Target, the uncharacterized isomerase mll1393 from Mesorhizobium japonicum: MQTRNYLLYDVFTTERLAGNPLAVVLDCKGLDTIAMQAIAREFNLSETVFVLPPDNPKHKNRIRIFTPDYEMPFAGHPTVGSAIALAELAGESGAGIFVLEENIGPVRCAVSRHDGAAFAEFDLAKLPEPLQLEADPQAIGAALGLAPHEIGFENHRVAFWSAGVPYVTIPVANLEAAGRIRLDNQAWSELAPRKSEWAFASPYVYCRETVNHESAFHVRMIVPGTPSYEDPATGSAAAAFAGAIMHFDAPTDGISQLWIEQGLEMGRPSRIRLELTVQGGKLASARIGGHAVKVADGKLFI

Starting binder, a nanobody (VHH): ELQLVESGGGLVQAGGSLTVSCAASGFTFSRYAMGWSRQAPGKERELVAGISSGGSTYYADTVKGRFTISRDNAKNTLYLQMNSLKPEDTAMYYCAREYGRWGYPTNFDYWGQGTQVTVSG

Modelled complex:
């Protein structure tokens, strides 16, 4: 076989040409890892998903997730986007629950319609944990081009959290401060904690002031590098951020649903829904969810 | 001032061995992944080897089993031991500081001036 069909979706958005783009390559039985990696490099998107038959026949599909350079065990927007894409491809427009098999394990996805658009959510496999942060908050502010008084709001402080991928969560005073950040990569690389032995953790900047009145927080996530890259919508960072919300806001017992806006400054407005289930003052479970919309489809000649 | 200074290049016979080194200054060496790349005349620059801040290593297929990358964090020095050298290994060898992204060893943000290795056959 010399062709594969693919879909392009914009994830964490109801509007085309916003959100975080995702390529979904269909019918990938017979493609080896080298071929998948080459196709992901060809797309050159944050991630590309490859759809395979499930190992367990009760599951919807198996998926593999690649950046242009390596395979991921799991990623948030690929899971949301794949869930919606596969449900729509099957003609399943109503509410449904199914399992996607990912390298991290089975992921239960709920697909529905929300505000007239396709919506998917999944339970976090790992709840956020605090990590030790050695860096001085004033130095972190300087690496973002901000003054010391612009770091923090209310009781929120710089922290380090992980729900699998660790992020430095950085409260800033307001939208004006968030809009002015410019990452000094040299300064950041000298002070940041590691996310791995090959990489420094990324800053996740947030404030209480929002552009959209329905949002609980405005956020920006910058992957350090030369050049740096601003991600439009970062599910794994929202998962880590749930730890900061629990620690600093201490929401009351019950279920809270929060919209987090991202990507506005880089020109791809996005919205991630974070659901927190709190019991006895502690996070019992959490969900990441969002909308996705089909942008294009086509054929790969491979 | 950030500096990467390579040394130890030279002329060596095929089958021989050579060690090149890179002295680093102006940054906290132990915090960074480091690497070696090479460029032969008329050819594209090629990543040869990488070493993470924690000591994990990467090698290009063309040099696996023959080359060894190492680092001495106390001396701020990166090394490349090259054994069983072939004429095809003739190139300018560059020390590079890797600003890793997502475990991606090819995102270099600074290079040295290079040291010439010439393998005569």
């Amino acid at each position: 076989m010399q062709t594969r069909n693919y879909l392009l979706y914009d994830v964490f958005t109801t509007e085309r040409l916003a959100g975080n783009p995702l390529a979904v390559v269909l019918d990938c039985k017979g493609l080896d890892t080298i071929a998948m990696q080459a196709i992901a490099r060809e797309f050159n998107l944050s991630e590309t998903v490859f759809v395979l038959p499930p190992d367990n026949p009760k599951h919807k599909n198996r998926i593999r997730i690649f950046t242009p350079d390596y395979e991921m065990p799991f990623a948030g927007h690929p899971t949301v986007g794949s869930a919606i894409a596969l449900a729509e491809l099957a003609g399943e427009s109503g509410a449904g629950i199914f399992v996607l098999e990912e390298n991290i394990g089975p992921v239960r996805c709920a697909v529905s319609r929300h505000d007239g658009a396709a919506f998917a959510e999944f339970d976090l496999a790992k709840l956020p944990e605090p990590l030790q942060l050695e860096a001085d908050p004033q130095a972190i502010g300087a690496a973002l081009g901000l003054a010391p008084h612009e770091i923090g709001f209310e009781n929120h402080r710089v922290a380090f959290w992980s729900a699998g991928v660790p992020y430095v969560t950085i409260p800033v005073a307001n939208l004006e401060a968030a809009g002015r950040i410019r990452l000094d990569n040299q300064a950041w690389s000298e002070l940041a904690p590691r996310k791995s032995e090959w990489a420094f953790a990324s800053p996740y900047v947030y404030c209480r002031e929002t552009v959209n009145h329905e949002s609980a927080f405005h956020v920006r996530m910058i992957v350090p590098g030369t050049p740096s890259y601003e991600d439009p919508a970062t599910g794994s960072a929202a998962a880590a951020f749930a730890g900061a919300i629990m620690h600093f806001d201490a929401p009351t017992d019950g279920i809270s649903q929060l919209w987090i806006e991202q990507g506005l400054e880089m020109g791809r407005p996005s919205r991630i829904r974070l659901e927190l289930t709190v019991q006895g003052g502690k996070l019992a479970s959490a969900r990441i969810g969002g909308h996705a919309v089909k942008v294009a489809d086509g054929k790969l000649f491979i | 001032e950030l500096q990467l200074v390579e040394s130890g290049g030279g002329l060596v016979q095929a089958g021989g061995s050579l060690t090149v080194s890179c002295a680093a200054s102006g940054f906290t060496f132990s915090r960074y992944a480091m690497g070696w790349s090479r460029q032969a005349p008329g050819k594209e620059r090629e990543l040869v080897a990488g070493i993470s801040s924690g000591g994990s290593t990467y090698y290009a297929d063309t040099v696996k089993g023959r080359f060894t990358i190492s680092r001495d964090n106390a001396k701020n020095t990166l090394y490349l031991q090259m054994n069983s050298l072939k004429p095809e290994d003739t190139a300018m060898y560059y020390c590079a500081r890797e600003y890793g992204r997502w475990g991606y060893p090819t995102n270099f943000d600074y290079w040295g001036q290079g040291t010439q290795v010439t393998v005569s056959g």

The site comprised a short target helix bearing Gln186, Ser189 and Glu190, the following loop through Arg194, Glu197, Trp198 and Phe200, and loops at Tyr70 and Val223–Pro227. Binder CDR1 hydrogen-bonded to the helix, CDR2 met target Glu197 and Trp198, and CDR3 reached across the site. Numbering is sequential along each chain and follows no antibody scheme.

Nothing was measured: the structures were predictions, and every binding outcome was inferred from them. Each variant was built on the template, the best design up to that point.

## Variant 1

G100Y/R101G, in CDR3, left computed binding about level. Binder Tyr100 gained packing against target Asn185, Ser189, Pro224 and Gly225 and a hydrogen bond to Gln186. Binder Gly101 bonded to the target Pro224 backbone but gave up arginine's contacts with Val223 and Pro227. Gains and losses may have cancelled, and the starting design remained the template.

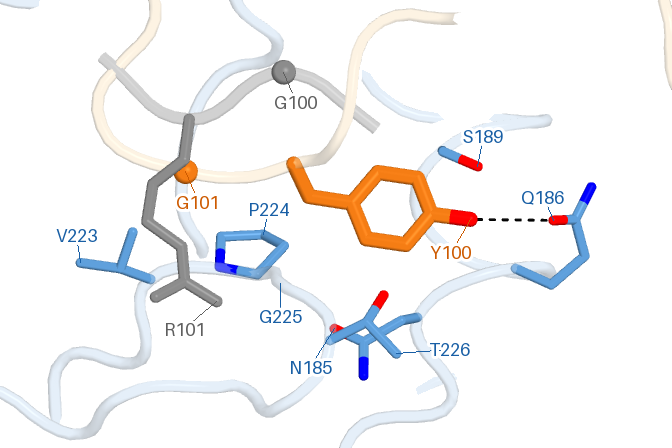
G100Y/R101G, with old side chains in gray, new ones in orange, and target residues including Gln186 and Pro224 in blue. In every panel, a dashed line is a polar contact in that particular model; some don't hold up in repeat predictions, and the text doesn't count them.

## Variant 2

G100Y/Y104D/P105Y was predicted to diminish binding sharply and was dropped. In the template's CDR3, Gly100 grazed the target, Tyr104 had no stable partner, and Pro105 rested on target Trp198. The variant could not be placed reliably, so its contacts offered no explanation.

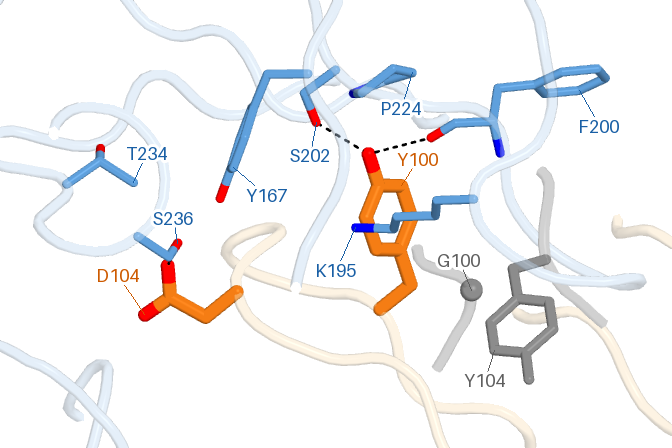
G100Y/Y104D near target Lys195, Phe200 and Pro224, with the old binder overlaid on the new pose.

## Variant 3

With R31H, in CDR1, computed binding went down steeply, and the template was kept. Binder Arg31 had hydrogen-bonded to the target backbone at Ser189, Glu190 and Ala192. The histidine variant gave no dependable model. Its shorter, mostly neutral side chain probably could not replace arginine as a donor to carbonyls at the helix end.

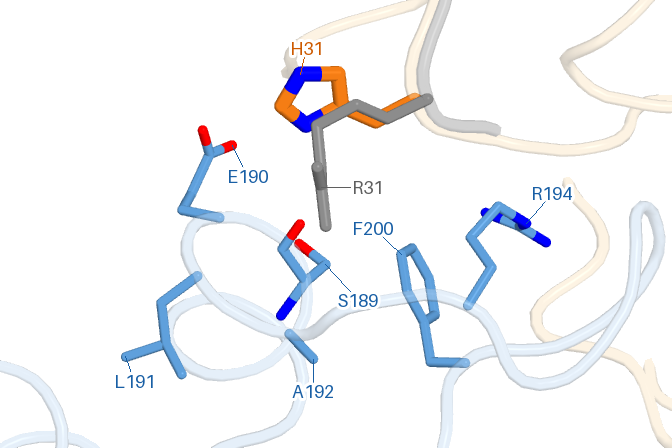
R31H beside target Ser189, Glu190 and Ala192.

## Variant 4

The predicted effect of Y104D/P105Y was neutral, so the pair was not adopted. Binder Tyr105 lay against target Trp198, as proline had. Binder position 104, previously unengaged, now put a negative charge near target Asp69. Neither mutation found a favorable new partner.

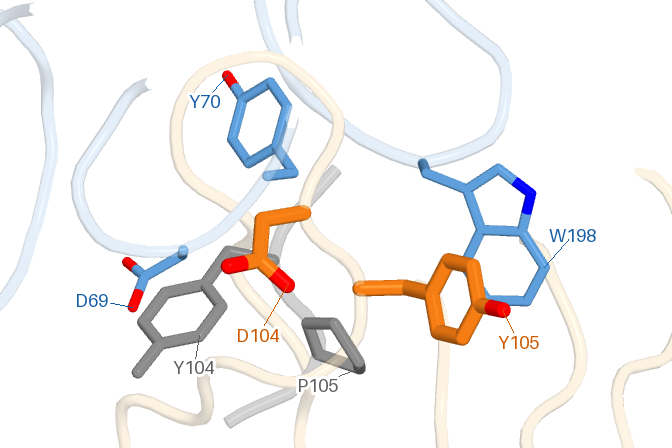
Y104D/P105Y with target Asp69, Tyr70 and Trp198.

## Variant 5

Y99D/R101G/W102R was predicted to boost binding greatly and became the template. Binder Asp99 exchanged tyrosine's broad packing for a backbone hydrogen bond to target Asn185. Binder Gly101 made only glancing contact, while Arg102 took over the bond to the target Pro227 backbone, abandoning tryptophan's contacts with Tyr70 and Val223.

Elsewhere, binder Glu98 gained a salt bridge to target Arg194, and binder Tyr110 a hydrogen bond to target Thr226. Shedding bulk may have let CDR3 settle differently, though no single mutation could be credited.

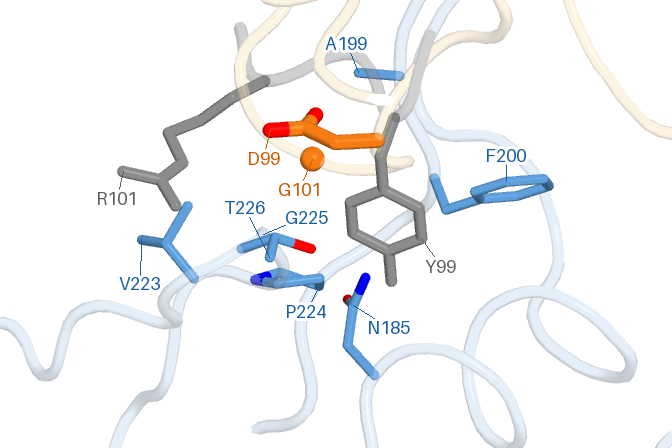
Y99D/R101G among target Asn185, Phe200, Val223 and Pro224.

## Variant 6

Computed binding went down with G100Y/P105Y/T106P, which was set aside. All three positions gained packing: binder Tyr100 on the target helix, binder Tyr105 on target Asp69 and Tyr70, and binder Pro106 on target Trp198. However, the backbone hydrogen bond between binder Gly100 and target Phe200 disappeared, and CDR1 lost contacts with target Glu190 and Leu191. Those losses perhaps outweighed the added surface.

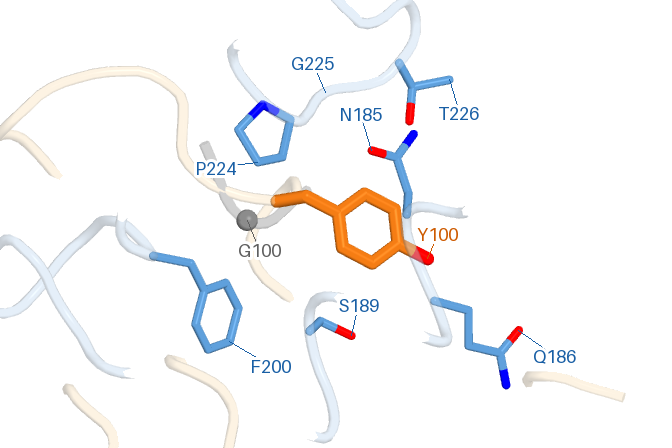
G100Y with target Asn185, Gln186, Ser189 and Phe200.

## Variant 7

For G100Y/Y104D/P105Y/T106P, the predicted effect was probably negative, and the template stood. Binder Asp104 hydrogen-bonded to target Ser196, while binder Pro106 replaced Tyr104 against target Trp198. Binder Tyr100 again met the helix without glycine's bond to target Phe200, and CDR1 again loosened around target Glu190, possibly explaining a decline.

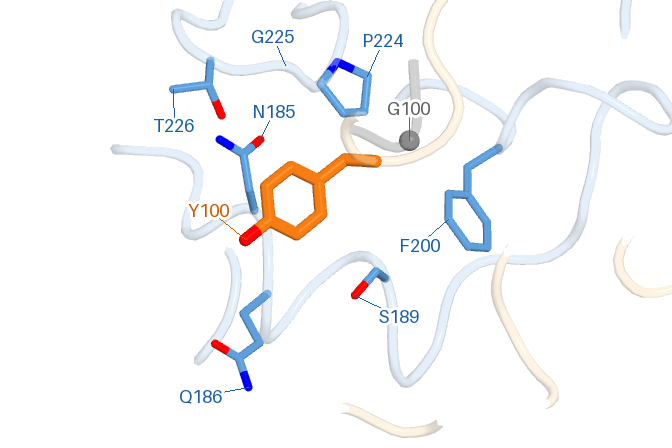
G100Y shown against target Asn185, Gln186 and Phe200.

## Variant 8

Y104D/P105Y/T106P made little difference to computed binding and was not carried forward. Binder Asp104 and Tyr105 both leaned on target Tyr70, and binder Pro106 covered target Trp198 in place of the binder's Tyr104. Binder Arg102 lost its bond to target Pro227. Comparison with variant 7 suggested that G100Y had been a burden in that setting.

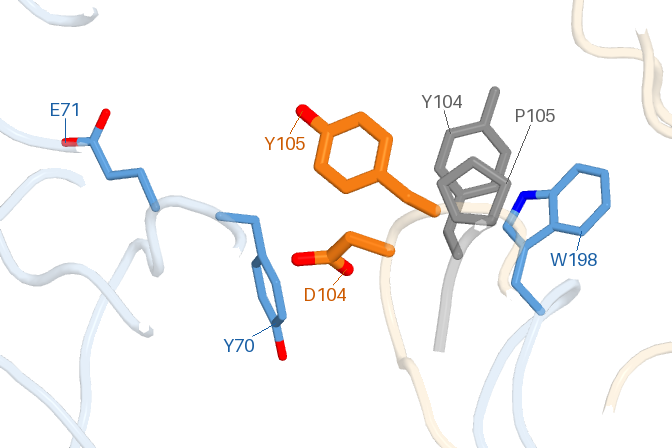
Y104D/P105Y near target Tyr70, Glu71 and Trp198, with the old binder superposed on the new pose.

## Variant 9

With G100Y/G103Y/Y104D/P105Y/T106P, computed binding went up, and all five mutations entered the template. Binder Tyr100 traded glycine's backbone bond for packing on target Asn185 and Gln186, and binder Asp104 hydrogen-bonded to target Ser196. At formerly idle positions, binder Tyr105 lay against target Asp69 and Tyr70, and binder Pro106 against target Trp198.

Only G103Y separated this design from variant 7, so it made the difference in this background. Yet binder Tyr103, like the glycine before it, merely brushed the target. It may have acted indirectly by shaping the loop, since binder Tyr105 now packed more fully.

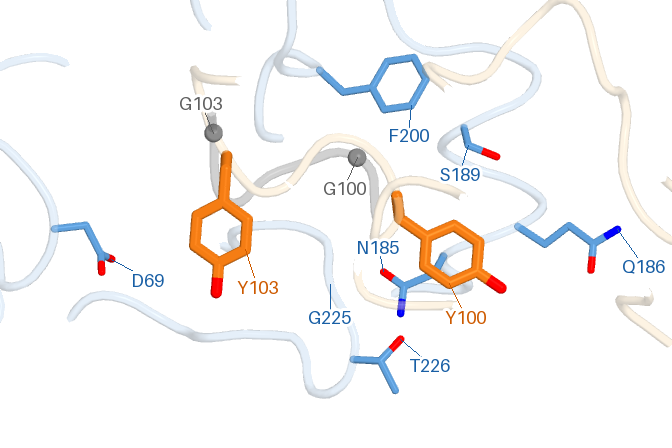
G100Y/G103Y with target Asp69, Asn185 and Gln186.

## Variant 10

N107R had a slightly positive predicted effect and joined the template. Binder Asn107 had lacked a lasting contact, whereas Arg107 formed a salt bridge with target Asp69. The long, positive side chain plausibly suited this acidic spot.

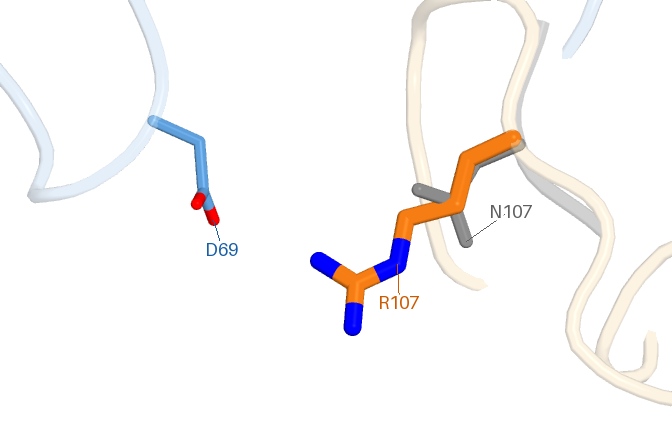
N107R and target Asp69.

## Variant 11

E98L/R107Y sent computed binding far down and was discarded. The salt bridges to target Arg194 and Asp69 both vanished. Binder Leu98 found no steady partner, and binder Tyr107 bonded to the target Thr226 backbone. The nanobody shifted, and its Asp99 let go of target Gly225 and Thr226. The charge pairs may have anchored CDR3, although their separate roles were unresolved.

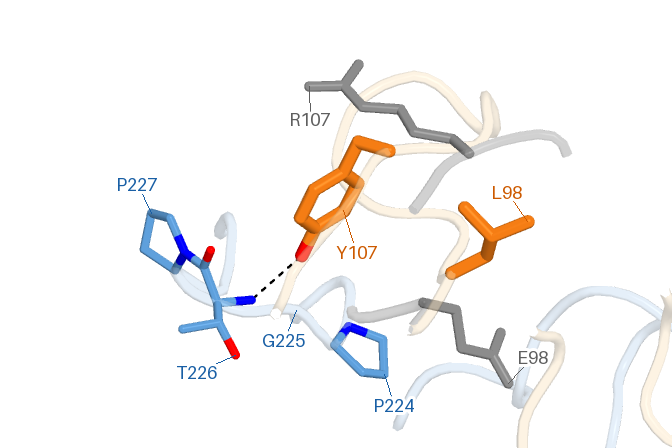
E98L/R107Y with target Pro224 through Pro227, the old binder being overlaid on the new pose.

## Variant 12

The predicted effect of E98D/R107K/F108Y was strongly negative, leaving the template unchanged. Binder Lys107 preserved the bridge to target Asp69, and binder Tyr108 skimmed target Trp198 as phenylalanine had. Binder Asp98, one methylene shorter than glutamate, no longer paired with target Arg194. Bonds from binder Arg31 to target Arg194 and from binder Arg102 to target Pro227 also broke. Keeping the charges was apparently insufficient.

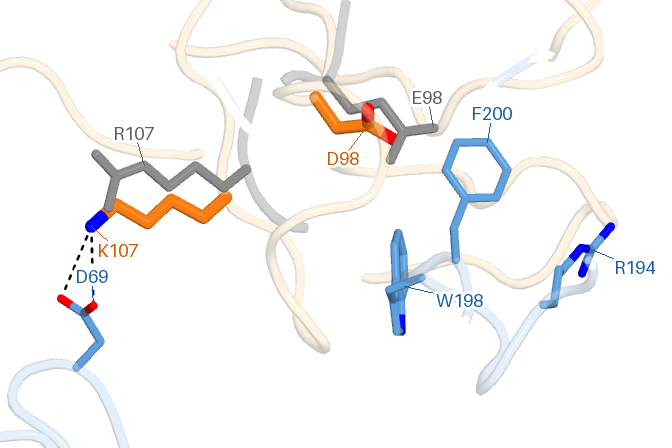
E98D/R107K with target Asp69, Arg194 and Trp198.

## Variant 13

E98D/R102K/R107K was predicted to diminish binding and was not kept. Binder Asp98 again missed target Arg194, while binder Lys107 still paired with target Asp69. Binder Lys102 stayed against target Gly225 but lacked arginine's hydrogen bond to the Pro227 backbone. Either lost contact could have contributed.

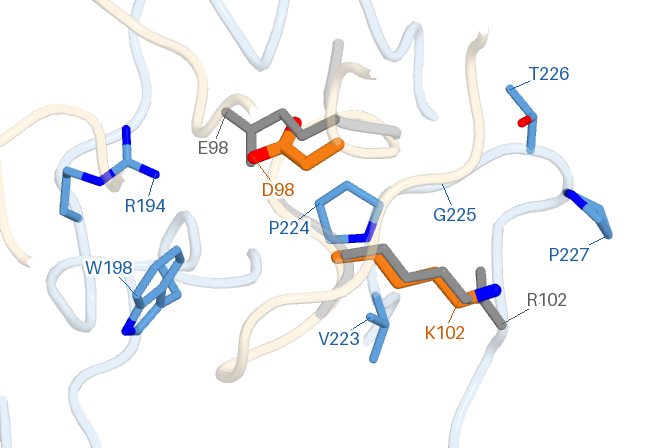
E98D/R102K near target Arg194, Gly225 and Pro227.

## Variant 14

Computed binding held steady with T28N/G54E, and the template was retained. In CDR1, Asn28 hydrogen-bonded to target Glu190 as threonine had, suggesting that either small polar residue could serve. In CDR2, position 54 had no consistent contact before or after.

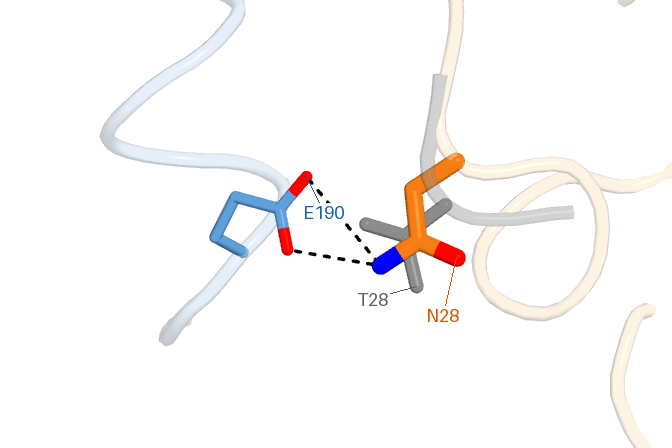
T28N beside target Glu190.

## Variant 15

E98D/D99S/R107K brought computed binding down and was rejected. Binder Ser99 kept a bond to the target Thr226 backbone but lost aspartate's side-chain bond and packing there. Binder Lys107 held target Asp69, while binder Asp98 once more failed to bridge to target Arg194. That shared loss made E98D a likely culprit, but it was never tested apart from R107K.

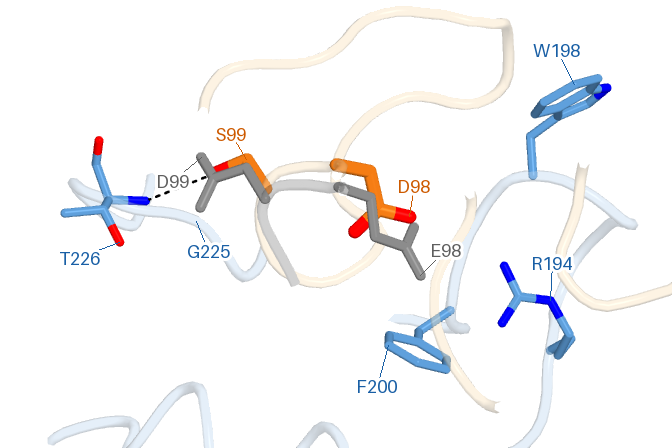
E98D/D99S with target Arg194, Gly225 and Thr226.

## Final design and target preferences

The best design overall was variant 10: ELQLVESGGGLVQAGGSLTVSCAASGFTFSRYAMGWSRQAPGKERELVAGISSGGSTYYADTVKGRFTISRDNAKNTLYLQMNSLKPEDTAMYYCAREDYGRYDYPRFDYWGQGTQVTVSG

It carried Y99D/G100Y/R101G/W102R/G103Y/Y104D/P105Y/T106P/N107R, all in CDR3. Its computed binding was far above that of the starting design, and its interface was modelled with confidence.

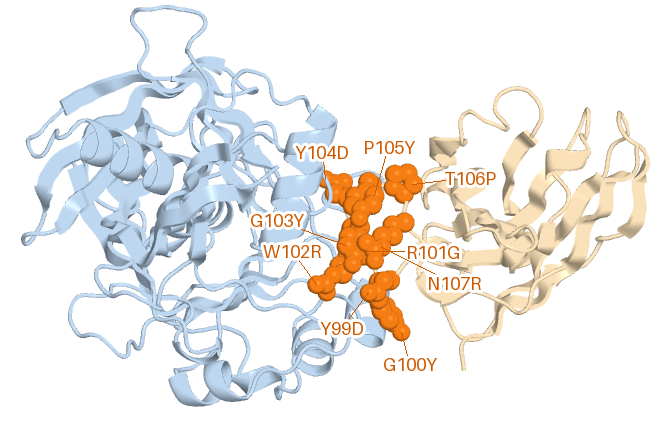
The final complex, with the target in pale blue, the binder in pale orange, and side chains changed from the start as orange spheres.

The predictions favored long charged side chains on the binder: Arg31 donating to the backbone at the target helix end, Glu98 facing target Arg194, Arg102 reaching the target Pro227 backbone and, for a small gain, Arg107 facing target Asp69. Short polar binder residues supplied further hydrogen bonds: Thr28 or Asn28 to target Glu190, CDR2's Ser52 and Ser56 to target Glu197, and CDR3's Asp99 and Asp104 to target Thr226 and Ser196, respectively.

Rings at binder positions 100, 105 and 106 packed on the target's helix, Tyr70 and Trp198, respectively, with binder Gly101 bonding to the target Phe200 backbone. This arrangement improved computed binding only when binder Tyr103 was included. The predictions argued against histidine at binder position 31, against combinations that shortened or neutralized the salt-bridging residues, and against adding aromatic bulk without regard to the rest of the loop.